The target is shikimate kinase from Bacilli: MHDKNIVLIGFMGTGKTSVGKKLAARLNREFVDIDEVIEKEFGMPPTEIFKTYGEKTFRQKEKEVIERYCQHSGKVLSLGGGAFLQEEVKKITLEKCFVIFLDISWEIWKERIPRLISTRPVLQGKTLEETEELFRFRQTIYNDYHLKIDTDRKSVDEVTEEIVQKIQL

The starting design is a 74-residue minibinder: MTLDELYEKGKELYDSGDEDAYDQLFLAARKGGFSKSAAELLAKALQKIASGEASFEEFDENWEFVKEKILAAQ

The two are predicted to dock like this:
Amino acid sequence: MHDKNIVLIGFMGTGKTSVGKKLAARLNREFVDIDEVIEKEFGMPPTEIFKTYGEKTFRQKEKEVIERYCQHSGKVLSLGGGAFLQEEVKKITLEKCFVIFLDISWEIWKERIPRLISTRPVLQGKTLEETEELFRFRQTIYNDYHLKIDTDRKSVDEVTEEIVQKIQL
Amino acid sequence: MTLDELYEKGKELYDSGDEDAYDQLFLAARKGGFSKSAAELLAKALQKIASGEASFEEFDENWEFVKEKILAAQ
Repeated sequence: MHDKNIVLIGFMGTGKTSVGKKLAARLNREFVDIDEVIEKEFGMPPTEIFKTYGEKTFRQKEKEVIERYCQHSGKVLSLGGGAFLQEEVKKITLEKCFVIFLDISWEIWKERIPRLISTRPVLQGKTLEETEELFRFRQTIYNDYHLKIDTDRKSVDEVTEEIVQKIQL
Repeated sequence: MTLDELYEKGKELYDSGDEDAYDQLFLAARKGGFSKSAAELLAKALQKIASGEASFEEFDENWEFVKEKILAAQ
């Protein structure tokens, strides 16, 4: 694992970006948010890519960007919540990088729903029971990783230091 | 809803550019009375088309086999 890219995966609202930035600073590495790279290179945000060109176009670009970054080392990469829907992305990141899953319990995640709902149409108009089913369904795509970090009731700094300690082993 | 109806709904969701089509198809299958396992298999099968890992033409040719697997998980 010498100088391999660290890849953060996890569902929305788990703090991938915040943890990723702190971890990159702590390790003296560059932080890269893959969705931001896609937006910059495509010239529009992911939501607009989906609406204008469709999911296949977005997923193809997503895969191409991730594959390019996996040819290098020494970075911390944050993947979009749906990137592990693509088996090819899952395969290359597990082979070339060190994949960390940021896990969260339903009990903690549901407290975050109010701040997520305005930007996530899929959460709008759902009962709490439907939202819990969705949460648990989404956990099934994060089933492959090298390290899982339970983030419940931990600060960004606490999660970051736990990662640092565990990757030294 | 039948599996054939859910398949057509999935195609419509993905064609509309809905970034949450994967999630919505799962929930639609659950509302249609399918088990969590069957709903997961359906959503994951259609995601392969959506990502470009398979084509609708190839999937249409195999849809009867896919239905059998989904029903076995029911």

The site is largely helical. It includes the target's F50, E55, K56, R59 and L85, its V122 and K126, and a helix carrying E133, F137, R138 and T140. All structures and binding outcomes here come from computer prediction, not measurement.

Every substitution is in the binder, and each round builds on, and is compared with, the best design so far.

## Round 1: E19S

Problem: The binder's loop residue E19 rests against the target's F50. Is E19S a predicted improvement or a regression?

Solution: Neither; it performs about on par and is not kept. Serine still meets F50, so that contact does not seem to need a long, charged side chain.

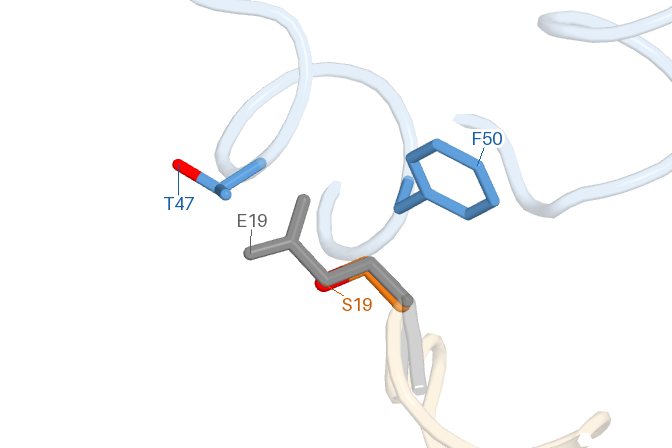
E19S near the target's T47 and F50, with the old side chain gray, the new one orange and target residues blue. These views use one predicted model apiece and draw its polar contacts as dashes; some don't hold up in repeat predictions, and the text doesn't count them.

## Round 2: A50R

Problem: A50, in the binder's third helix, forms a backbone-to-backbone hydrogen bond with the target's K56. Would A50R improve predicted binding?

Solution: No, it is a large setback, with no reliable pose. Backbones this close probably leave little room for arginine.

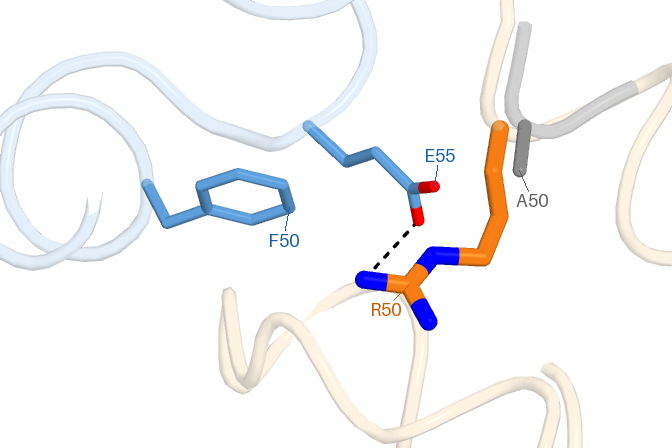
A50R with the target's F50 and E55.

## Round 3: S51P

Problem: Next along that helix, S51 lies against the target's R59. How does S51P affect predicted binding?

Solution: Very unfavourably, and the binder cannot be placed with confidence. Proline lacks a backbone NH and may distort the helix beside the bond to K56.

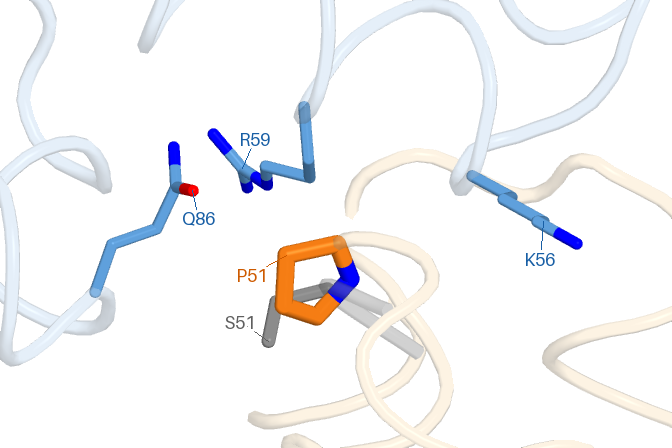
S51P with the target's K56, R59 and Q86.

## Round 4: G17Q

Problem: The binder's loop residue G17 grazes the target's F50 and K51. Does G17Q strengthen predicted binding?

Solution: No, it weakens, and the pose becomes uncertain. The loop may need glycine's flexibility or small size.

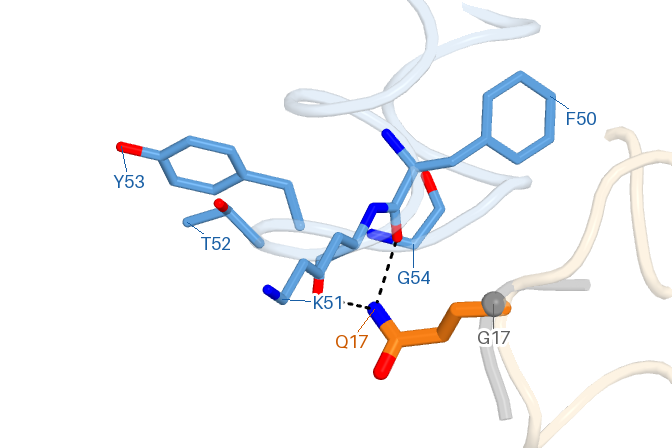
G17Q beside the target's F50 through G54.

## Round 5: E53N

Problem: The binder's loop residue E53 hydrogen-bonds to the backbone of the target's E87 and lies near E88. Is E53N expected to keep, gain or lose binding?

Solution: It is likely to gain a great deal, and is carried forward. Asparagine only brushes the target's K56, while the binder's R30 adds packing against E133. Relieving repulsion from E88 probably outweighs the lost hydrogen bond.

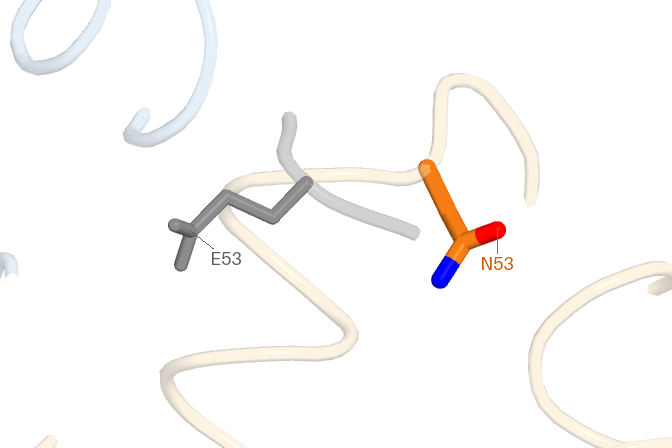
E53N, with the old binder laid onto the new pose and no target residue close enough to draw.

## Round 6: E19F

Problem: The binder's E19 now contacts the target's T47 and F50 and hydrogen-bonds to T47. Is E19F a predicted step forward or back?

Solution: A step back. Phenylalanine touches both residues but cannot make the hydrogen bond, which may explain the loss.

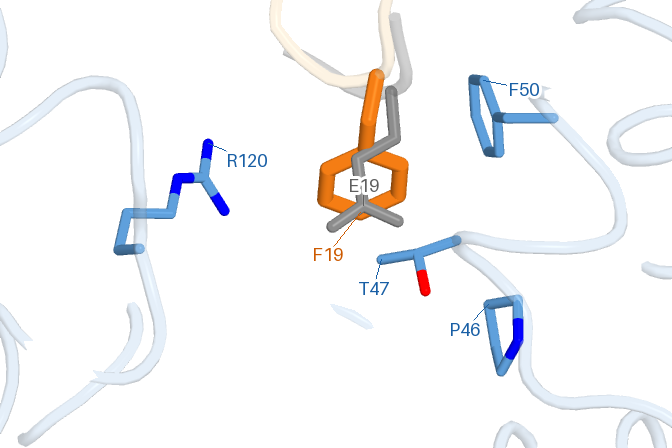
E19F with the target's P46, T47, F50 and R120.

## Round 7: K36F

Problem: K36, in the binder's third helix, hardly reaches the target's E133. Would switching to K36F improve predicted binding?

Solution: Yes, and it joins E53N in the best design so far. The ring settles against the target's R136, F137 and T140, and the binder's A43 also gains contact with F137. Covering this aromatic patch with a nonpolar group is the likely benefit.

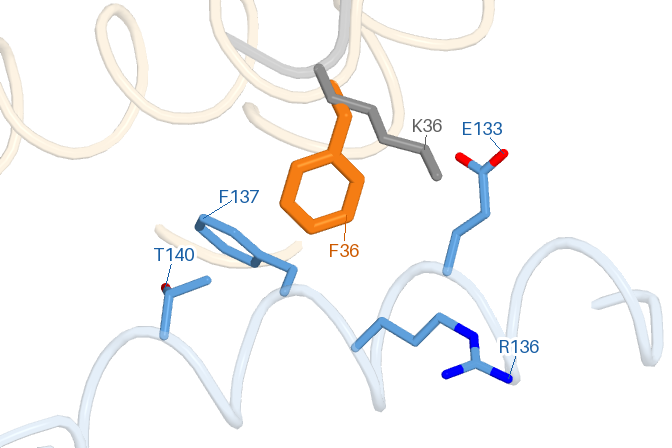
K36F with the target's E133, R136, F137 and T140.

## Round 8: D20E and L27R

Problem: The binder's loop residue D20 touches the target's V122 and hydrogen-bonds to its backbone; L27, in the second helix, meets the target's K126. What is the predicted effect of D20E with L27R?

Solution: Binding suffers badly, and no dependable pose emerges. Glutamate may overshoot the backbone bond and arginine may repel K126, but their effects cannot be separated.

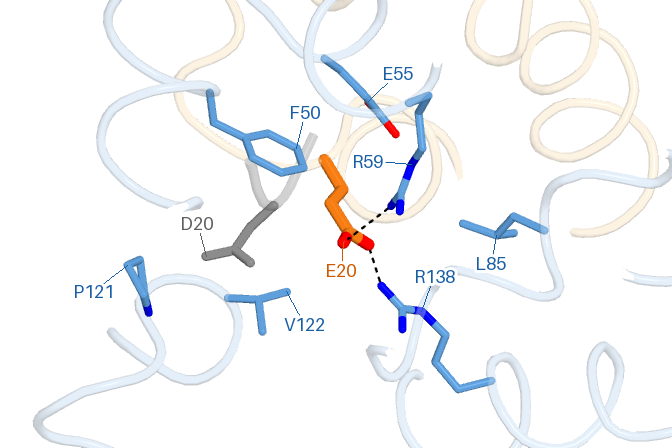
D20E with nearby target residues, including P121, V122 and R138.

## Round 9: K44L

Problem: K44, in the binder's third helix, only skims the target's T140. Does K44L strengthen predicted binding?

Solution: No, binding gets weaker. Leucine finds no lasting partner, and the binder's A43 loses the target's F137. Lysine's reach or charge may matter more than its slight contact suggests.

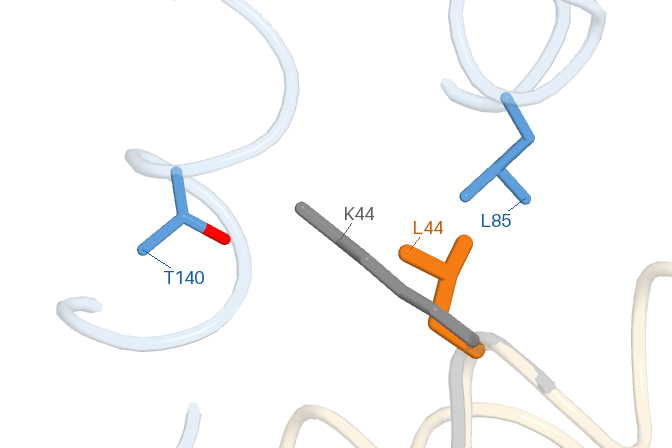
K44L with the target's L85 and T140.

## Round 10: S16W and D20W

Problem: S16, in the binder's first helix, grazes the target's K51, and D20 bonds to the target's V122 backbone. Should S16W with D20W keep, gain or lose binding?

Solution: A large loss is predicted. W16 still only grazes K51. W20 contacts the target's M12, V122 and R138 without the backbone bond, and the binder's D23 loses V122. Bulk may disrupt the fit here, though neither substitution is tested alone.

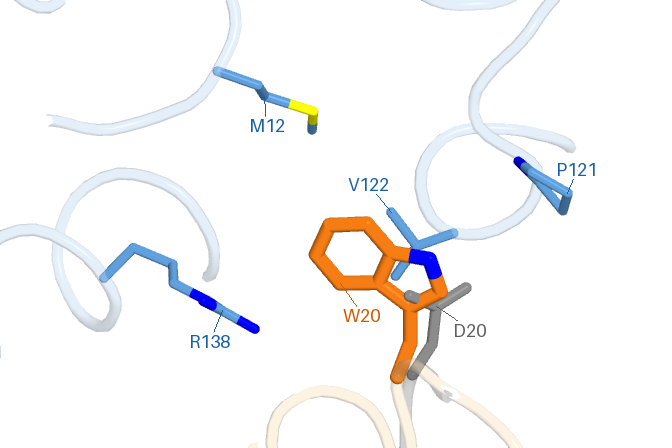
D20W with the target's M12, P121, V122 and R138.

## Round 11: L27F and G52H

Problem: The binder's L27 rests on the target's K126, and its loop residue G52 brushes K56. Is L27F with G52H a predicted improvement or a regression?

Solution: A large regression. F27 spreads across the target's K126, E130 and L134, while H52 holds no contact. The binder's K44 gains a bond to the T140 backbone, but D20 loses its bond to V122 and F36 leaves T140. Either substitution could be unsettling the fit.

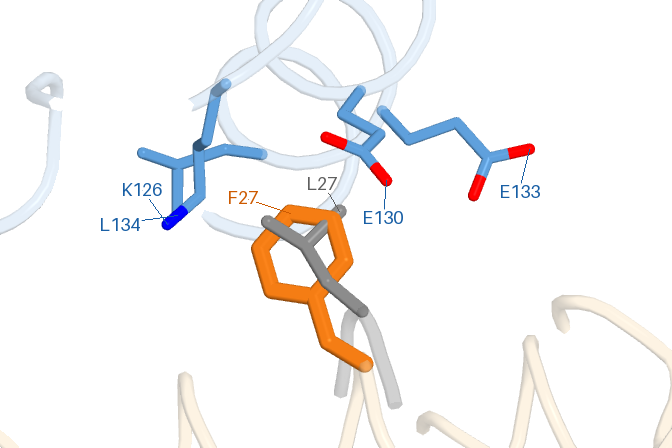
L27F with the target's K126, E130, E133 and L134.

## Round 12: E19D and K44E

Problem: The binder's E19 bonds to the target's T47 and touches F50, while K44 skims T140. Would E19D with K44E improve predicted binding?

Solution: No, it is a major setback, although the binder's L27 and K31 gain contact with the target's E130. D19 keeps only F50, and E44 has no stable partner. The shorter reach at 19, the reversed charge at 44, or both may be responsible.

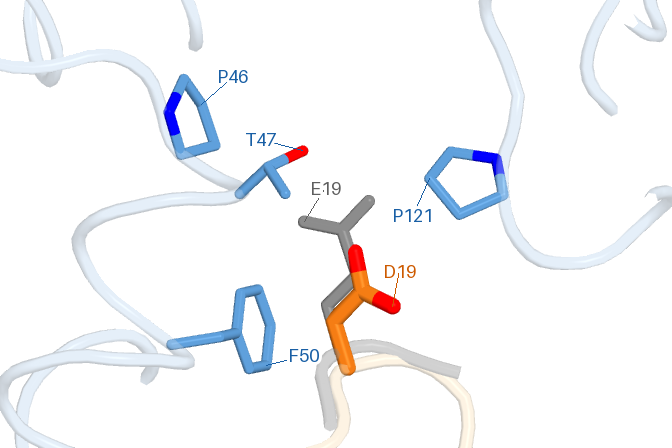
E19D with the target's P46, T47, F50 and P121.

## Round 13: F36D

Problem: The binder's F36 covers the target's R136, F137 and T140. How does F36D affect predicted binding?

Solution: Very unfavourably, leaving no trustworthy pose. A short, charged side chain probably cannot replace the ring's nonpolar packing, even with R136 nearby.

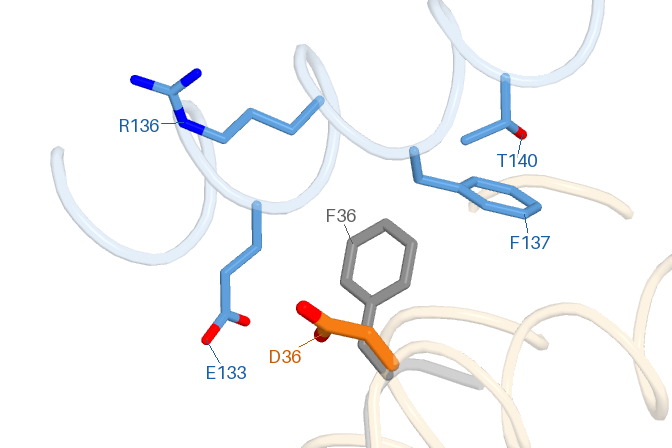
F36D with the target's E133, R136, F137 and T140.

## Round 14: F36Y

Problem: Starting again from F36 against the target's R136, F137 and T140, does F36Y strengthen predicted binding?

Solution: No, it gets much weaker. Tyrosine touches F137 and bonds to its backbone but leaves R136 and T140. The binder's E40 also loses its packing on T140, and A43 loses F137. Accommodating the hydroxyl seems to disturb this whole patch.

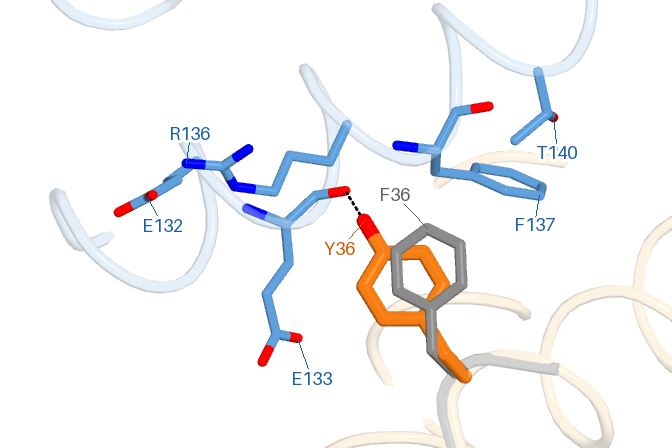
F36Y with the target's E132, E133, R136, F137 and T140.

## Round 15: E19M and Q47K

Problem: The binder's E19 bonds to the target's T47; Q47, in the third helix, bonds to the target's E55 and touches L85. Is E19M with Q47K expected to keep, gain or lose binding?

Solution: It is likely to lose binding. M19 contacts P46, T47 and F50 without the hydrogen bond. K47 keeps L85 and forms a salt bridge with E55, but approaches the positive R59. Either drawback could contribute.

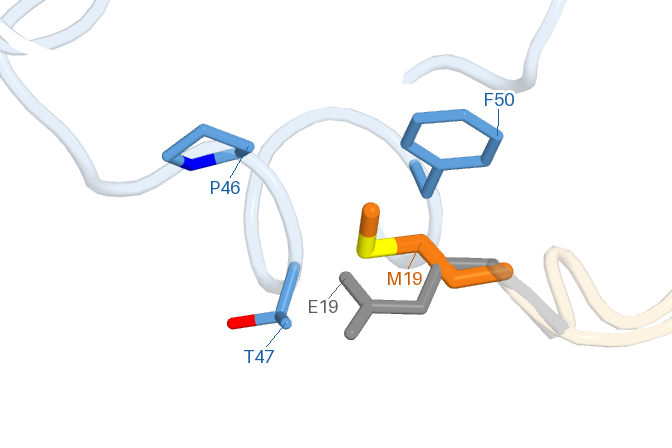
E19M with the target's P46, T47 and F50.

## Round 16: D20V

Problem: The binder's D20 touches the target's V122 and bonds to its backbone. Is D20V a predicted advance or a regression?

Solution: A regression. Valine meets the target's F50 instead, and the binder's E19 loses both T47 and F50. New contacts from the binder's A21 to E55 and K31 to E130 do not compensate. Aspartate probably helps position this loop.

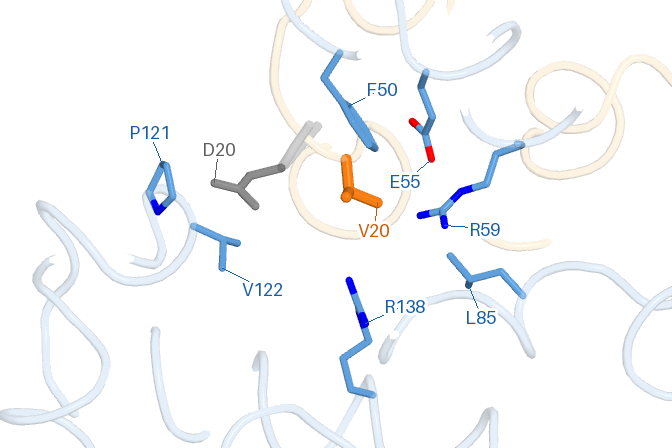
D20V with nearby target residues, including F50, V122 and R138.

## Round 17: D20E and S51E

Problem: The binder's D20 bonds to the target's V122, and S51 lies against R59. Would D20E with S51E improve predicted binding?

Solution: No, it is a setback, and the pose shifts. E20 forms salt bridges with the target's R59 and R138, while E51 meets Q86 and E87. The hydrogen bonds to V122, T47 and E55 made by the binder's D20, E19 and Q47 disappear. Together, the substitutions seem to trade away a better arrangement.

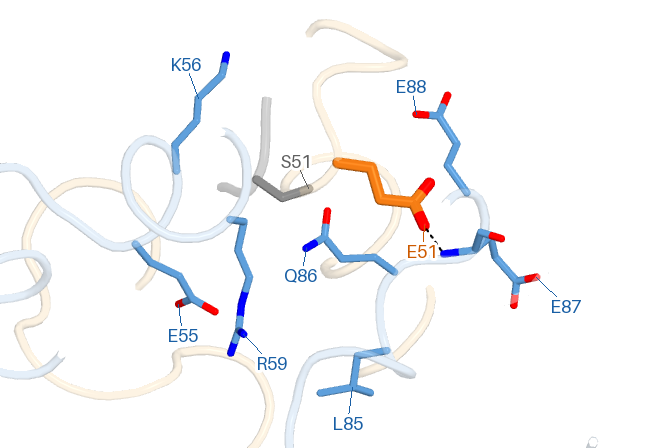
S51E with nearby target residues, including R59, Q86, E87 and E88.

## Round 18: Y22M and G32S

Problem: In the binder's second helix, Y22 contacts the target's L85, F137 and I141, while G32 has no consistent partner. What is the predicted effect of Y22M with G32S?

Solution: Favourable: binding improves, and both are kept. M22 retains L85 and F137, while S32 stays off the target. The binder's L27 and K31 gain contact with E130, and K44 with F137. Flexible methionine may fit better, or serine may steady the helix; neither can take sole credit.

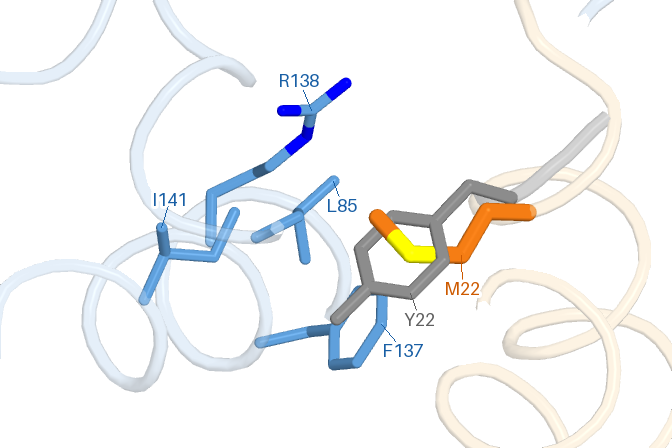
Y22M with the target's L85, F137, R138 and I141.

## What the target wants

The best design overall carries Y22M, G32S, K36F and E53N, and is predicted to bind far better than the start, with a confidently modelled interface: MTLDELYEKGKELYDSGDEDAMDQLFLAARKSGFSFSAAELLAKALQKIASGNASFEEFDENWEFVKEKILAAQ

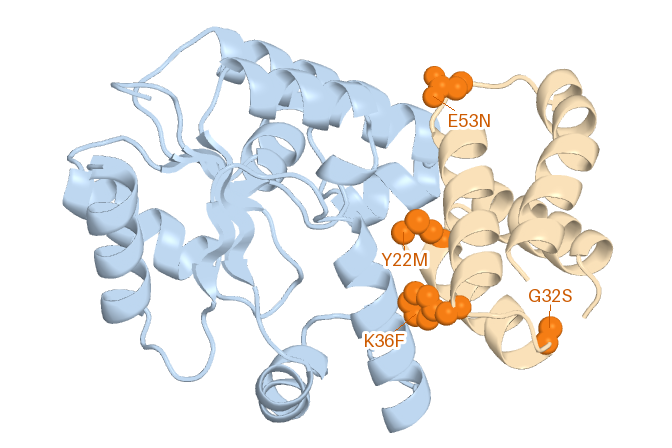
The final complex, with the target pale blue, the binder pale orange and side chains changed from the start as orange spheres.

The predictions favor nonpolar packing around the target's F137, supplied by the binder's M22, F26, F36 and A43. Position 36 does best with phenylalanine, and even tyrosine fares poorly.

Polar contacts surround this patch. The binder's D23, R30 and K31 form salt bridges with the target's R138, E133 and E130, while E40 and K44 bond to T140, and Q47 to E55. L27 lies against the target's K126 and E130. In the binder's first loop, the predictions favor glycine at 17, glutamate at 19 reaching T47, and aspartate at 20 beside V122, although its backbone bond is absent from the final model.

Near the target's K56 and R59, they favor small residues at binder positions 50 and 51, avoiding proline at 51, and neutral asparagine over glutamate at 53, which starts out near E88. They discourage adding bulk or charge merely to make more contacts, especially where existing hydrogen bonds are lost.